# Mutating an antibody Fv against a YheU family protein

The target is a YheU family protein from Candidatus Tenderia electrophaga.

Target sequence: MIVPHTEIAKDTLLALIEEFVTRDGTDYGEHEVSTEQKIQQVMSQLERQEIYIVYSELHETCTLKTKQDLGRE

Starting Fv, heavy chain (HC) and light chain (LC): VH: EVQLVESGGGLVQPGGSLRLSCAASGYTFTSYAINWVRQAPGKGLEWVGWIMTLSGAATYAADFKRRFTFSLDTSKSTAYLQMNSLRAEDTAVYYCAKEQPLDPDNPTGEGVWGQGTLVTVSS VL: DIQMTQSPSSLSASVGDRVTITCSASQDVRFFLNWYQQKPGKAPKVLIYFANRLQSGVPSRFSGSGSGTDFTLTISSLQPEDFATYYCQQDLKAPYTFGQGTKVEIK

Co-folded model of the target and the binder:
Amino acid sequence: MIVPHTEIAKDTLLALIEEFVTRDGTDYGEHEVSTEQKIQQVMSQLERQEIYIVYSELHETCTLKTKQDLGRE
Amino acid sequence: EVQLVESGGGLVQPGGSLRLSCAASGYTFTSYAINWVRQAPGKGLEWVGWIMTLSGAATYAADFKRRFTFSLDTSKSTAYLQMNSLRAEDTAVYYCAKEQPLDPDNPTGEGVWGQGTLVTVSS
Amino acid sequence: DIQMTQSPSSLSASVGDRVTITCSASQDVRFFLNWYQQKPGKAPKVLIYFANRLQSGVPSRFSGSGSGTDFTLTISSLQPEDFATYYCQQDLKAPYTFGQGTKVEIK
Repeated sequence: MIVPHTEIAKDTLLALIEEFVTRDGTDYGEHEVSTEQKIQQVMSQLERQEIYIVYSELHETCTLKTKQDLGRE
Repeated sequence: EVQLVESGGGLVQPGGSLRLSCAASGYTFTSYAINWVRQAPGKGLEWVGWIMTLSGAATYAADFKRRFTFSLDTSKSTAYLQMNSLRAEDTAVYYCAKEQPLDPDNPTGEGVWGQGTLVTVSS
Repeated sequence: DIQMTQSPSSLSASVGDRVTITCSASQDVRFFLNWYQQKPGKAPKVLIYFANRLQSGVPSRFSGSGSGTDFTLTISSLQPEDFATYYCQQDLKAPYTFGQGTKVEIK
């Protein structure tokens, strides 16, 4: 289930983004990009609808997926 | 072009009720939350709460949870603040404000405030 | 709740002075710190958001700096229209609390 980022409390949203960029490797190949820069990139991508928050009721977790990944998975 | 206009303020007795309106224009109403902020005469700014304009989910500052209720009419791009059991200390100018974009480099809809509406709670 | 403390509470300054106002948060708010200007009888006006981003139409003599818990608003050369009350606000974690305000007055 896609959750609009505008419907998530900002501190919760940022915690989710931070976990994603530090663990899931959303910006592979950018070894000189700081964690804060990666978080800002994800914030920009969310606003441009290039990436989405997906909630799994089965696993009770949220993930970030690209628009392309939503069509494949 | 982005505008917020508050209305519905006025004089009310202690224990009374009043409903404020916040009419929004110039942007997609359901894309940004509406914040409510008040300012008592000669005092600072106090956050009352916010409402998510797509779902209607609301968060209130602790002092207001039982007496204030937010609601929406999305067909009119309007948010409402219902105030009940009003007290003299609720006398304030009440503002609504559009949520800022998540991306700090997005120029659309940077923090826009209405002009405010005065609520006076007095005998 | 995150407490926001401004310093000073008031100051007197002359046109042309460099003015600095500080804001301290009781918890880390990252860059989610806004600065507002308010003149008597008017709504607050956004000056700075995201700690250091200038709102459209705000003169470049205004600047913001800091992150985490310590933030500064600077007016490089005070103008007659800058005599007002200034507020900081964190908007990371609800309740989105404000500082108590800093009144900038004519000397």

None of these binders has been made or tested, so all structures and binding effects are predictions.

## CDR-L2 and the heavy-chain loops

The first candidate is LC F50Y (numbering is sequential along each chain), at a CDR-L2 phenylalanine that only grazes target Met43. Under this mutation, predicted binding is essentially unaffected. The tyrosine rests more fully against Met43, apparently to little benefit, and the starting design remains the current lead.

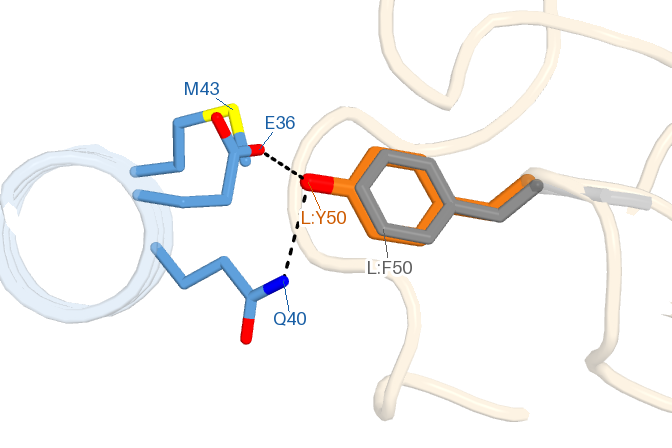
LC F50Y near target Glu36, Gln40 and Met43, with the old side chain gray, the new one orange and target residues blue. Here and below, any dashes link polar atoms that lie close in one sampled model; the discussion ignores those that don't recur across predictions.

Next is HC L54F+L102M. In CDR-H2, Leu54 lies against target Glu7 and makes a backbone hydrogen bond to it. In CDR-H3, Leu102 nestles among target His5, Leu13, Met43 and Leu46, with a backbone hydrogen bond to Glu47. Introduced into the current lead, the pair produces a predicted loss in binding and is dropped. The complex cannot be modelled reliably, so there are no new contacts to show which mutation is responsible.

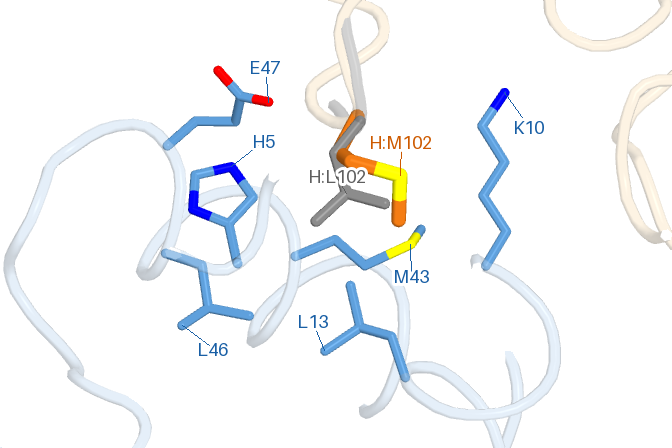
HC L102M among target His5, Leu13, Met43, Leu46 and Glu47.

HC A33P+M52F changes Ala33 in CDR-H1, which has no consistent target contact, and Met52 in CDR-H2, which leans on target Glu7 and Ile8. Put simply, the pair is predicted to make this binder stick far more tightly, and it becomes the current lead. HC Phe52 covers target Thr6 as well as Glu7 and Ile8, HC Pro33 brushes Thr6, and HC Thr53 gains a backbone hydrogen bond to Glu7. The flat ring may fit this target loop better while proline steadies its surroundings, but this candidate cannot separate their contributions.

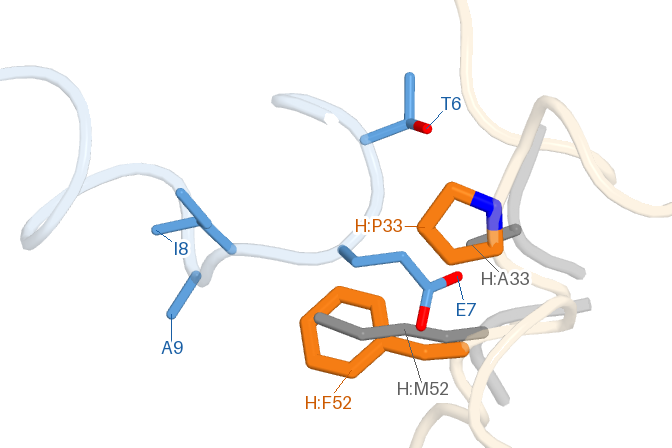
HC A33P+M52F beside target Thr6, Glu7, Ile8 and Ala9.

HC S31P replaces a CDR-H1 serine that makes a backbone hydrogen bond to target Thr6. Under this mutation, modelled binding is worse, so serine stays. Proline touches Thr6 without that bond, and the hydrogen bonds from HC Thr53 to target Glu7 and HC Asn106 to target Glu47 also disappear. Its rigid backbone probably imposes a loop shape that disturbs other contacts.

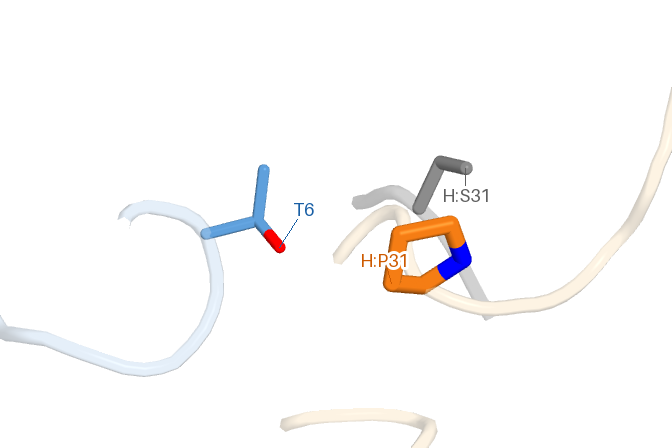
HC S31P next to target Thr6.

## In and around CDR-H3

HC P101S+LC Y96S alters two peripheral residues: Pro101 in CDR-H3 skims target Glu47, and Tyr96 in CDR-L3 skims target Lys10. Introduced into the current lead, they produce a computed loss in binding and are discarded. HC Ser101 and HC Tyr32 now hydrogen-bond to Glu47, but HC Leu102 loses its hold on that residue, and LC Ser96 has no stable contact. Extra packing by LC Phe31 and Phe32 does not compensate. Either lost ring may have supported the shape of the loops.

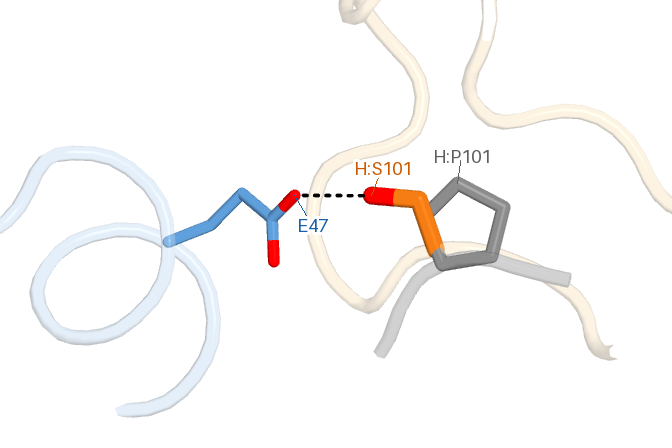
HC P101S next to target Glu47.

HC E110G removes a glutamate that has no lasting contact with the target. Put simply, the binder is expected to stick more tightly, and Gly110 joins the current lead. Glycine makes no lasting contact either, so the contacts do not explain the gain. Greater backbone freedom or less negative charge against an acidic target are possibilities.

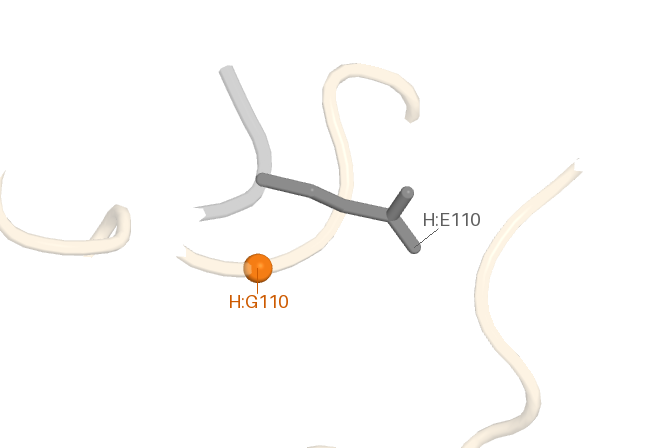
HC E110G, with no target residue close enough to be drawn.

## CDR-H2 and the target's N-terminal loop

HC F52M restores the original methionine in place of the ring lying across target Thr6, Glu7 and Ile8. Under this reversion, predicted binding is worse, and Phe52 is kept. Methionine reaches Glu7 and Ile8 but misses Thr6. Because HC Pro33 is still present, this isolates a contribution from the phenylalanine, plausibly its broader coverage of the loop.

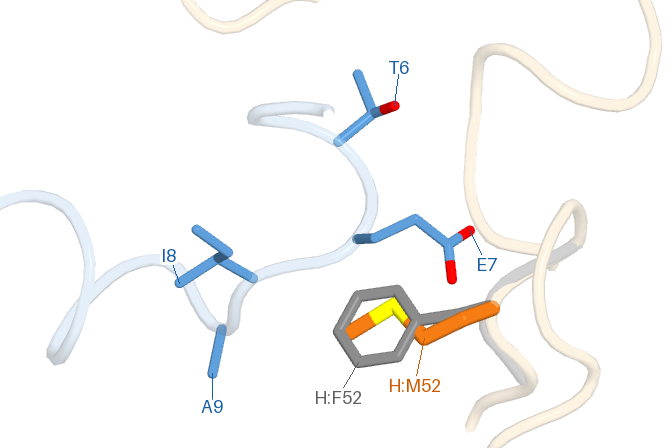
HC F52M beside target Thr6, Glu7, Ile8 and Ala9.

## Charged residues on the target's helices

LC R30Y replaces a CDR-L1 arginine that forms salt bridges with target Glu18 and Glu36. Introduced into the current lead, it produces a predicted gain in binding and is carried forward. Tyrosine lies against target Leu14 and Glu18 and hydrogen-bonds to the latter. Elsewhere, HC Tyr32 bonds to target Glu47, HC Asp103 pairs with target Arg48, and LC Phe31 meets target Glu36, while HC Thr53 loses its bond to Glu7 and HC Leu102 its packing against Glu47. Exposed salt bridges are often worth little, so a ring that covers nonpolar surface while keeping a polar contact may be the better trade.

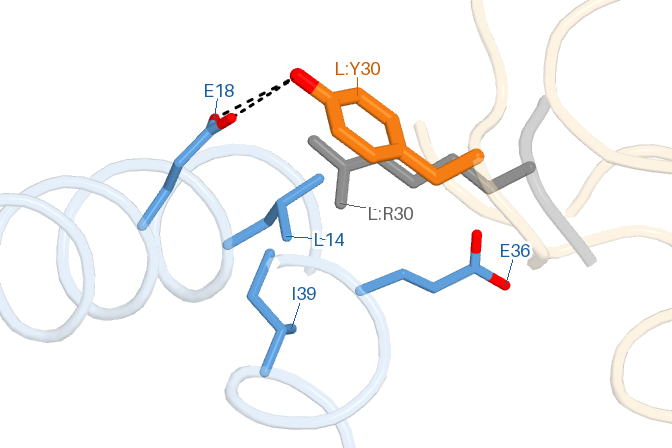
LC R30Y among target Leu14, Glu18, Glu36 and Ile39.

LC D91E lengthens a CDR-L3 aspartate that holds target Lys10 through a salt bridge and a backbone hydrogen bond. Put simply, the binder is predicted to stick much as before, and Asp91 stays. Glutamate hardly reaches Lys10, and HC Asp103 loses its bridge to target Arg48. New contacts may offset this: HC Pro104 settles against target Gln40 and Met43, and LC Ser67 hydrogen-bonds to target Glu36.

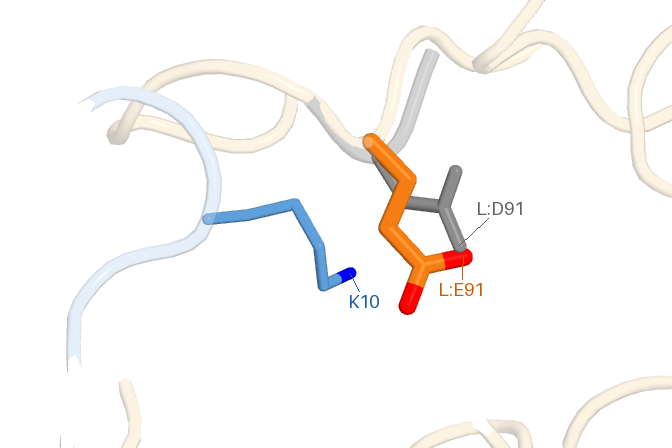
LC D91E next to target Lys10.

HC L102M+D103W changes neighbours in CDR-H3. Leu102 contacts target His5, Leu13 and Met43, while Asp103 hydrogen-bonds to target Ser44 and pairs with Arg48. Both make backbone hydrogen bonds to target Glu47. Under these mutations, computed binding is worse, and neither is kept. HC Met102 contacts target Leu13, Leu14 and Met43, and HC Trp103 lies on Met43 and Glu47, but the polar bonds at both positions vanish. LC Phe31 also loses much of its packing, although HC Glu99 and Gln100 pick up target Lys10. Losing the polar network is a likely cause, but neither mutation is tested alone.

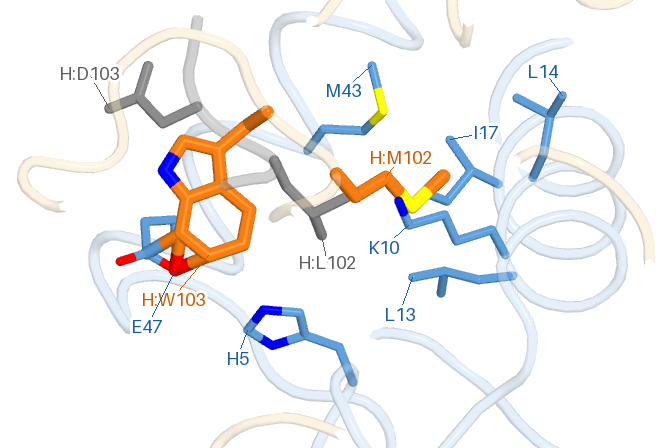
HC L102M+D103W near target His5, Leu13, Leu14, Met43 and Glu47.

## The light-chain aromatics and the rim

LC F31I replaces a CDR-L1 ring that spans target Glu36, Ile39, Gln40 and Met43. Introduced into the current lead, it produces no net change in predicted binding and is not adopted. Isoleucine only brushes Glu36 and Gln40. However, LC Tyr30 shifts from target Glu18 to Glu36 and HC Pro104 reaches Met43, so other residues seem to cover for the missing ring.

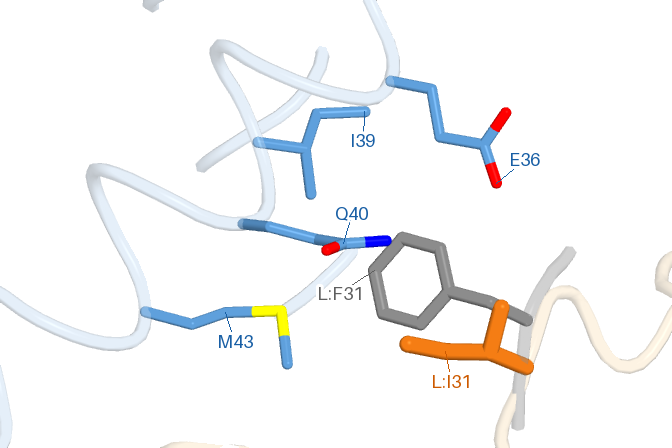
LC F31I facing target Glu36, Ile39, Gln40 and Met43.

LC F32Y adds a hydroxyl to the ring sitting against target Lys10, Leu14 and Met43. Put simply, it is predicted to make the binder stick less tightly, so Phe32 stays. The tyrosine keeps only Lys10, and polar links from HC Tyr32, HC Asp103 and LC Tyr30 to target Glu47, Arg48 and Glu18, respectively, are lost. This largely greasy patch probably accommodates a hydroxyl poorly.

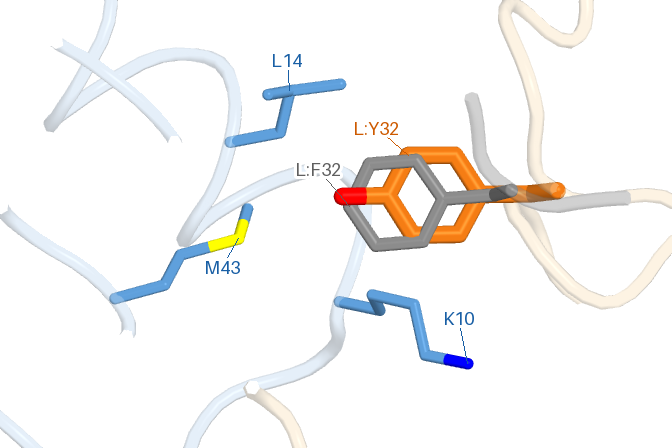
LC F32Y among target Lys10, Leu14 and Met43.

HC S31A trims the CDR-H1 serine, which in the current lead only grazes target Thr6. Under this mutation, modelled binding is about the same, and serine is retained. Alanine grazes Thr6 too. The hydroxyl looks dispensable, which suggests that proline's problem here is its backbone constraint.

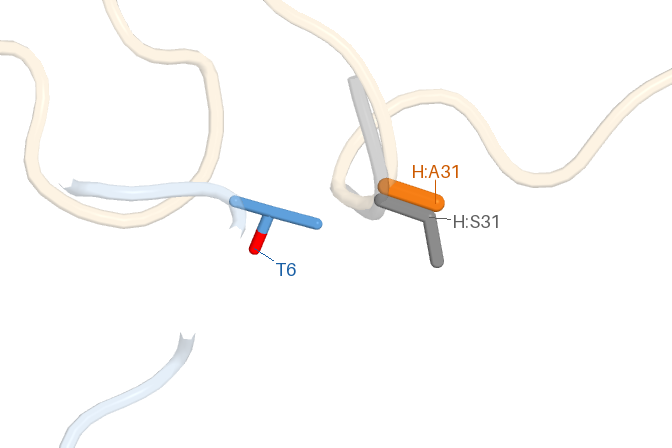
HC S31A next to target Thr6.

LC F50W enlarges the CDR-L2 ring, which now rests on target Met43. Introduced into the current lead, it produces no net change in computed binding and is left out. Tryptophan reaches target Gln40 as well, while HC Asp103 loses its hydrogen bond to target Ser44. With tyrosine also neutral, this position seems to tolerate different aromatic rings.

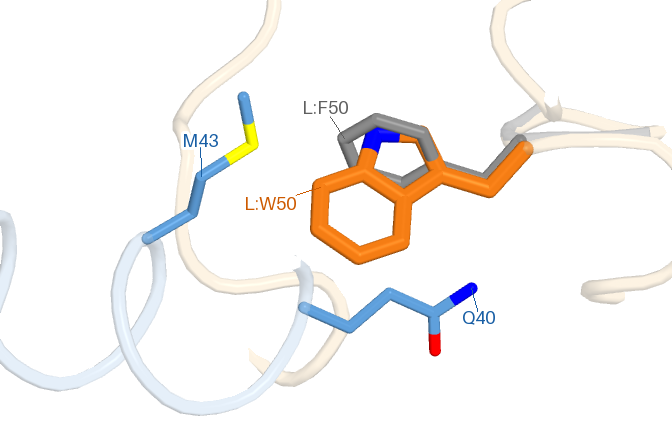
LC F50W beside target Gln40 and Met43.

HC D105T replaces a CDR-H3 aspartate that has no persistent target contact. Put simply, the binder is expected to stick about as before, and the current lead stands. Threonine just reaches target Ser44, and HC Pro104 gains target Gln40 and Met43, but HC Tyr32 loses its bond to target Glu47. These changes plausibly cancel.

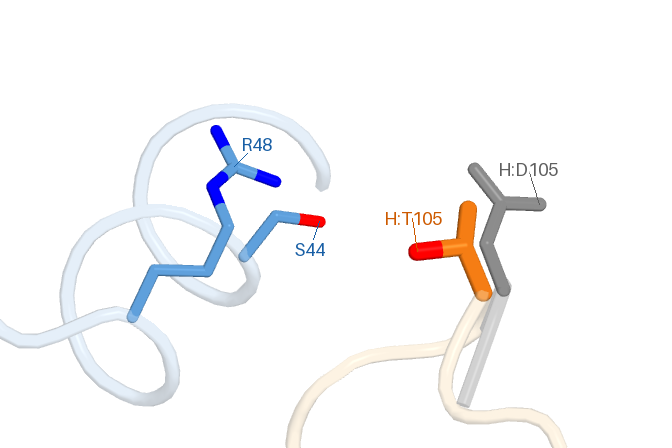
HC D105T near target Ser44 and Arg48.

## The whole interface

The best design overall carries HC A33P+M52F+E110G and LC R30Y. It is predicted to bind far better than the starting Fv, with moderate confidence in the modelled interface.

Final sequence: VH: EVQLVESGGGLVQPGGSLRLSCAASGYTFTSYPINWVRQAPGKGLEWVGWIFTLSGAATYAADFKRRFTFSLDTSKSTAYLQMNSLRAEDTAVYYCAKEQPLDPDNPTGGGVWGQGTLVTVSS VL: DIQMTQSPSSLSASVGDRVTITCSASQDVYFFLNWYQQKPGKAPKVLIYFANRLQSGVPSRFSGSGSGTDFTLTISSLQPEDFATYYCQQDLKAPYTFGQGTKVEIK

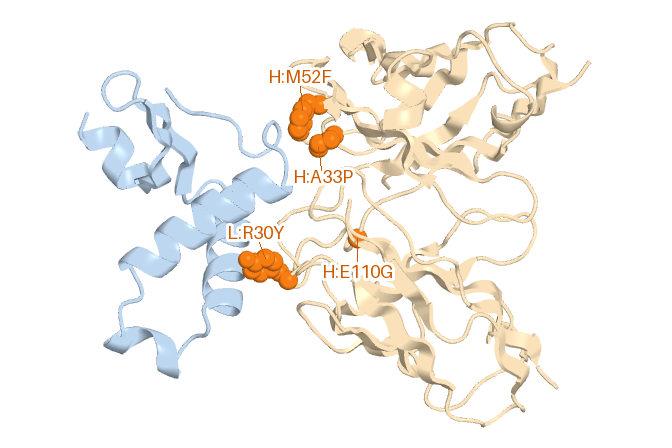
The final complex, with the target pale blue, the binder pale orange and side chains that differ from the start as orange spheres.

Along the target's Thr6 to Ile8 loop, the predictions favor phenylalanine over methionine at HC 52, with HC Leu54 and Ser55 hydrogen-bonding to Glu7. HC Pro33 accompanies that ring, though its own contribution is unknown. Away from the contacts, glycine is favored over glutamate at HC 110.

On the helices, they favor keeping HC Leu102 against target Leu13 and Met43, and the small, acidic HC Asp103 beside target Ser44, Glu47 and Arg48. Around target Leu14, they prefer tyrosine to arginine at LC 30 and a nonpolar phenylalanine at LC 32. LC 31, 50 and 91 and HC 105 tolerate the substitutions tried without a predicted gain.

The predictions argue against proline at HC 31, a hydroxyl on the LC 32 ring, serines at HC 101 and LC 96 together, and HC L102M combined with either HC L54F or HC D103W.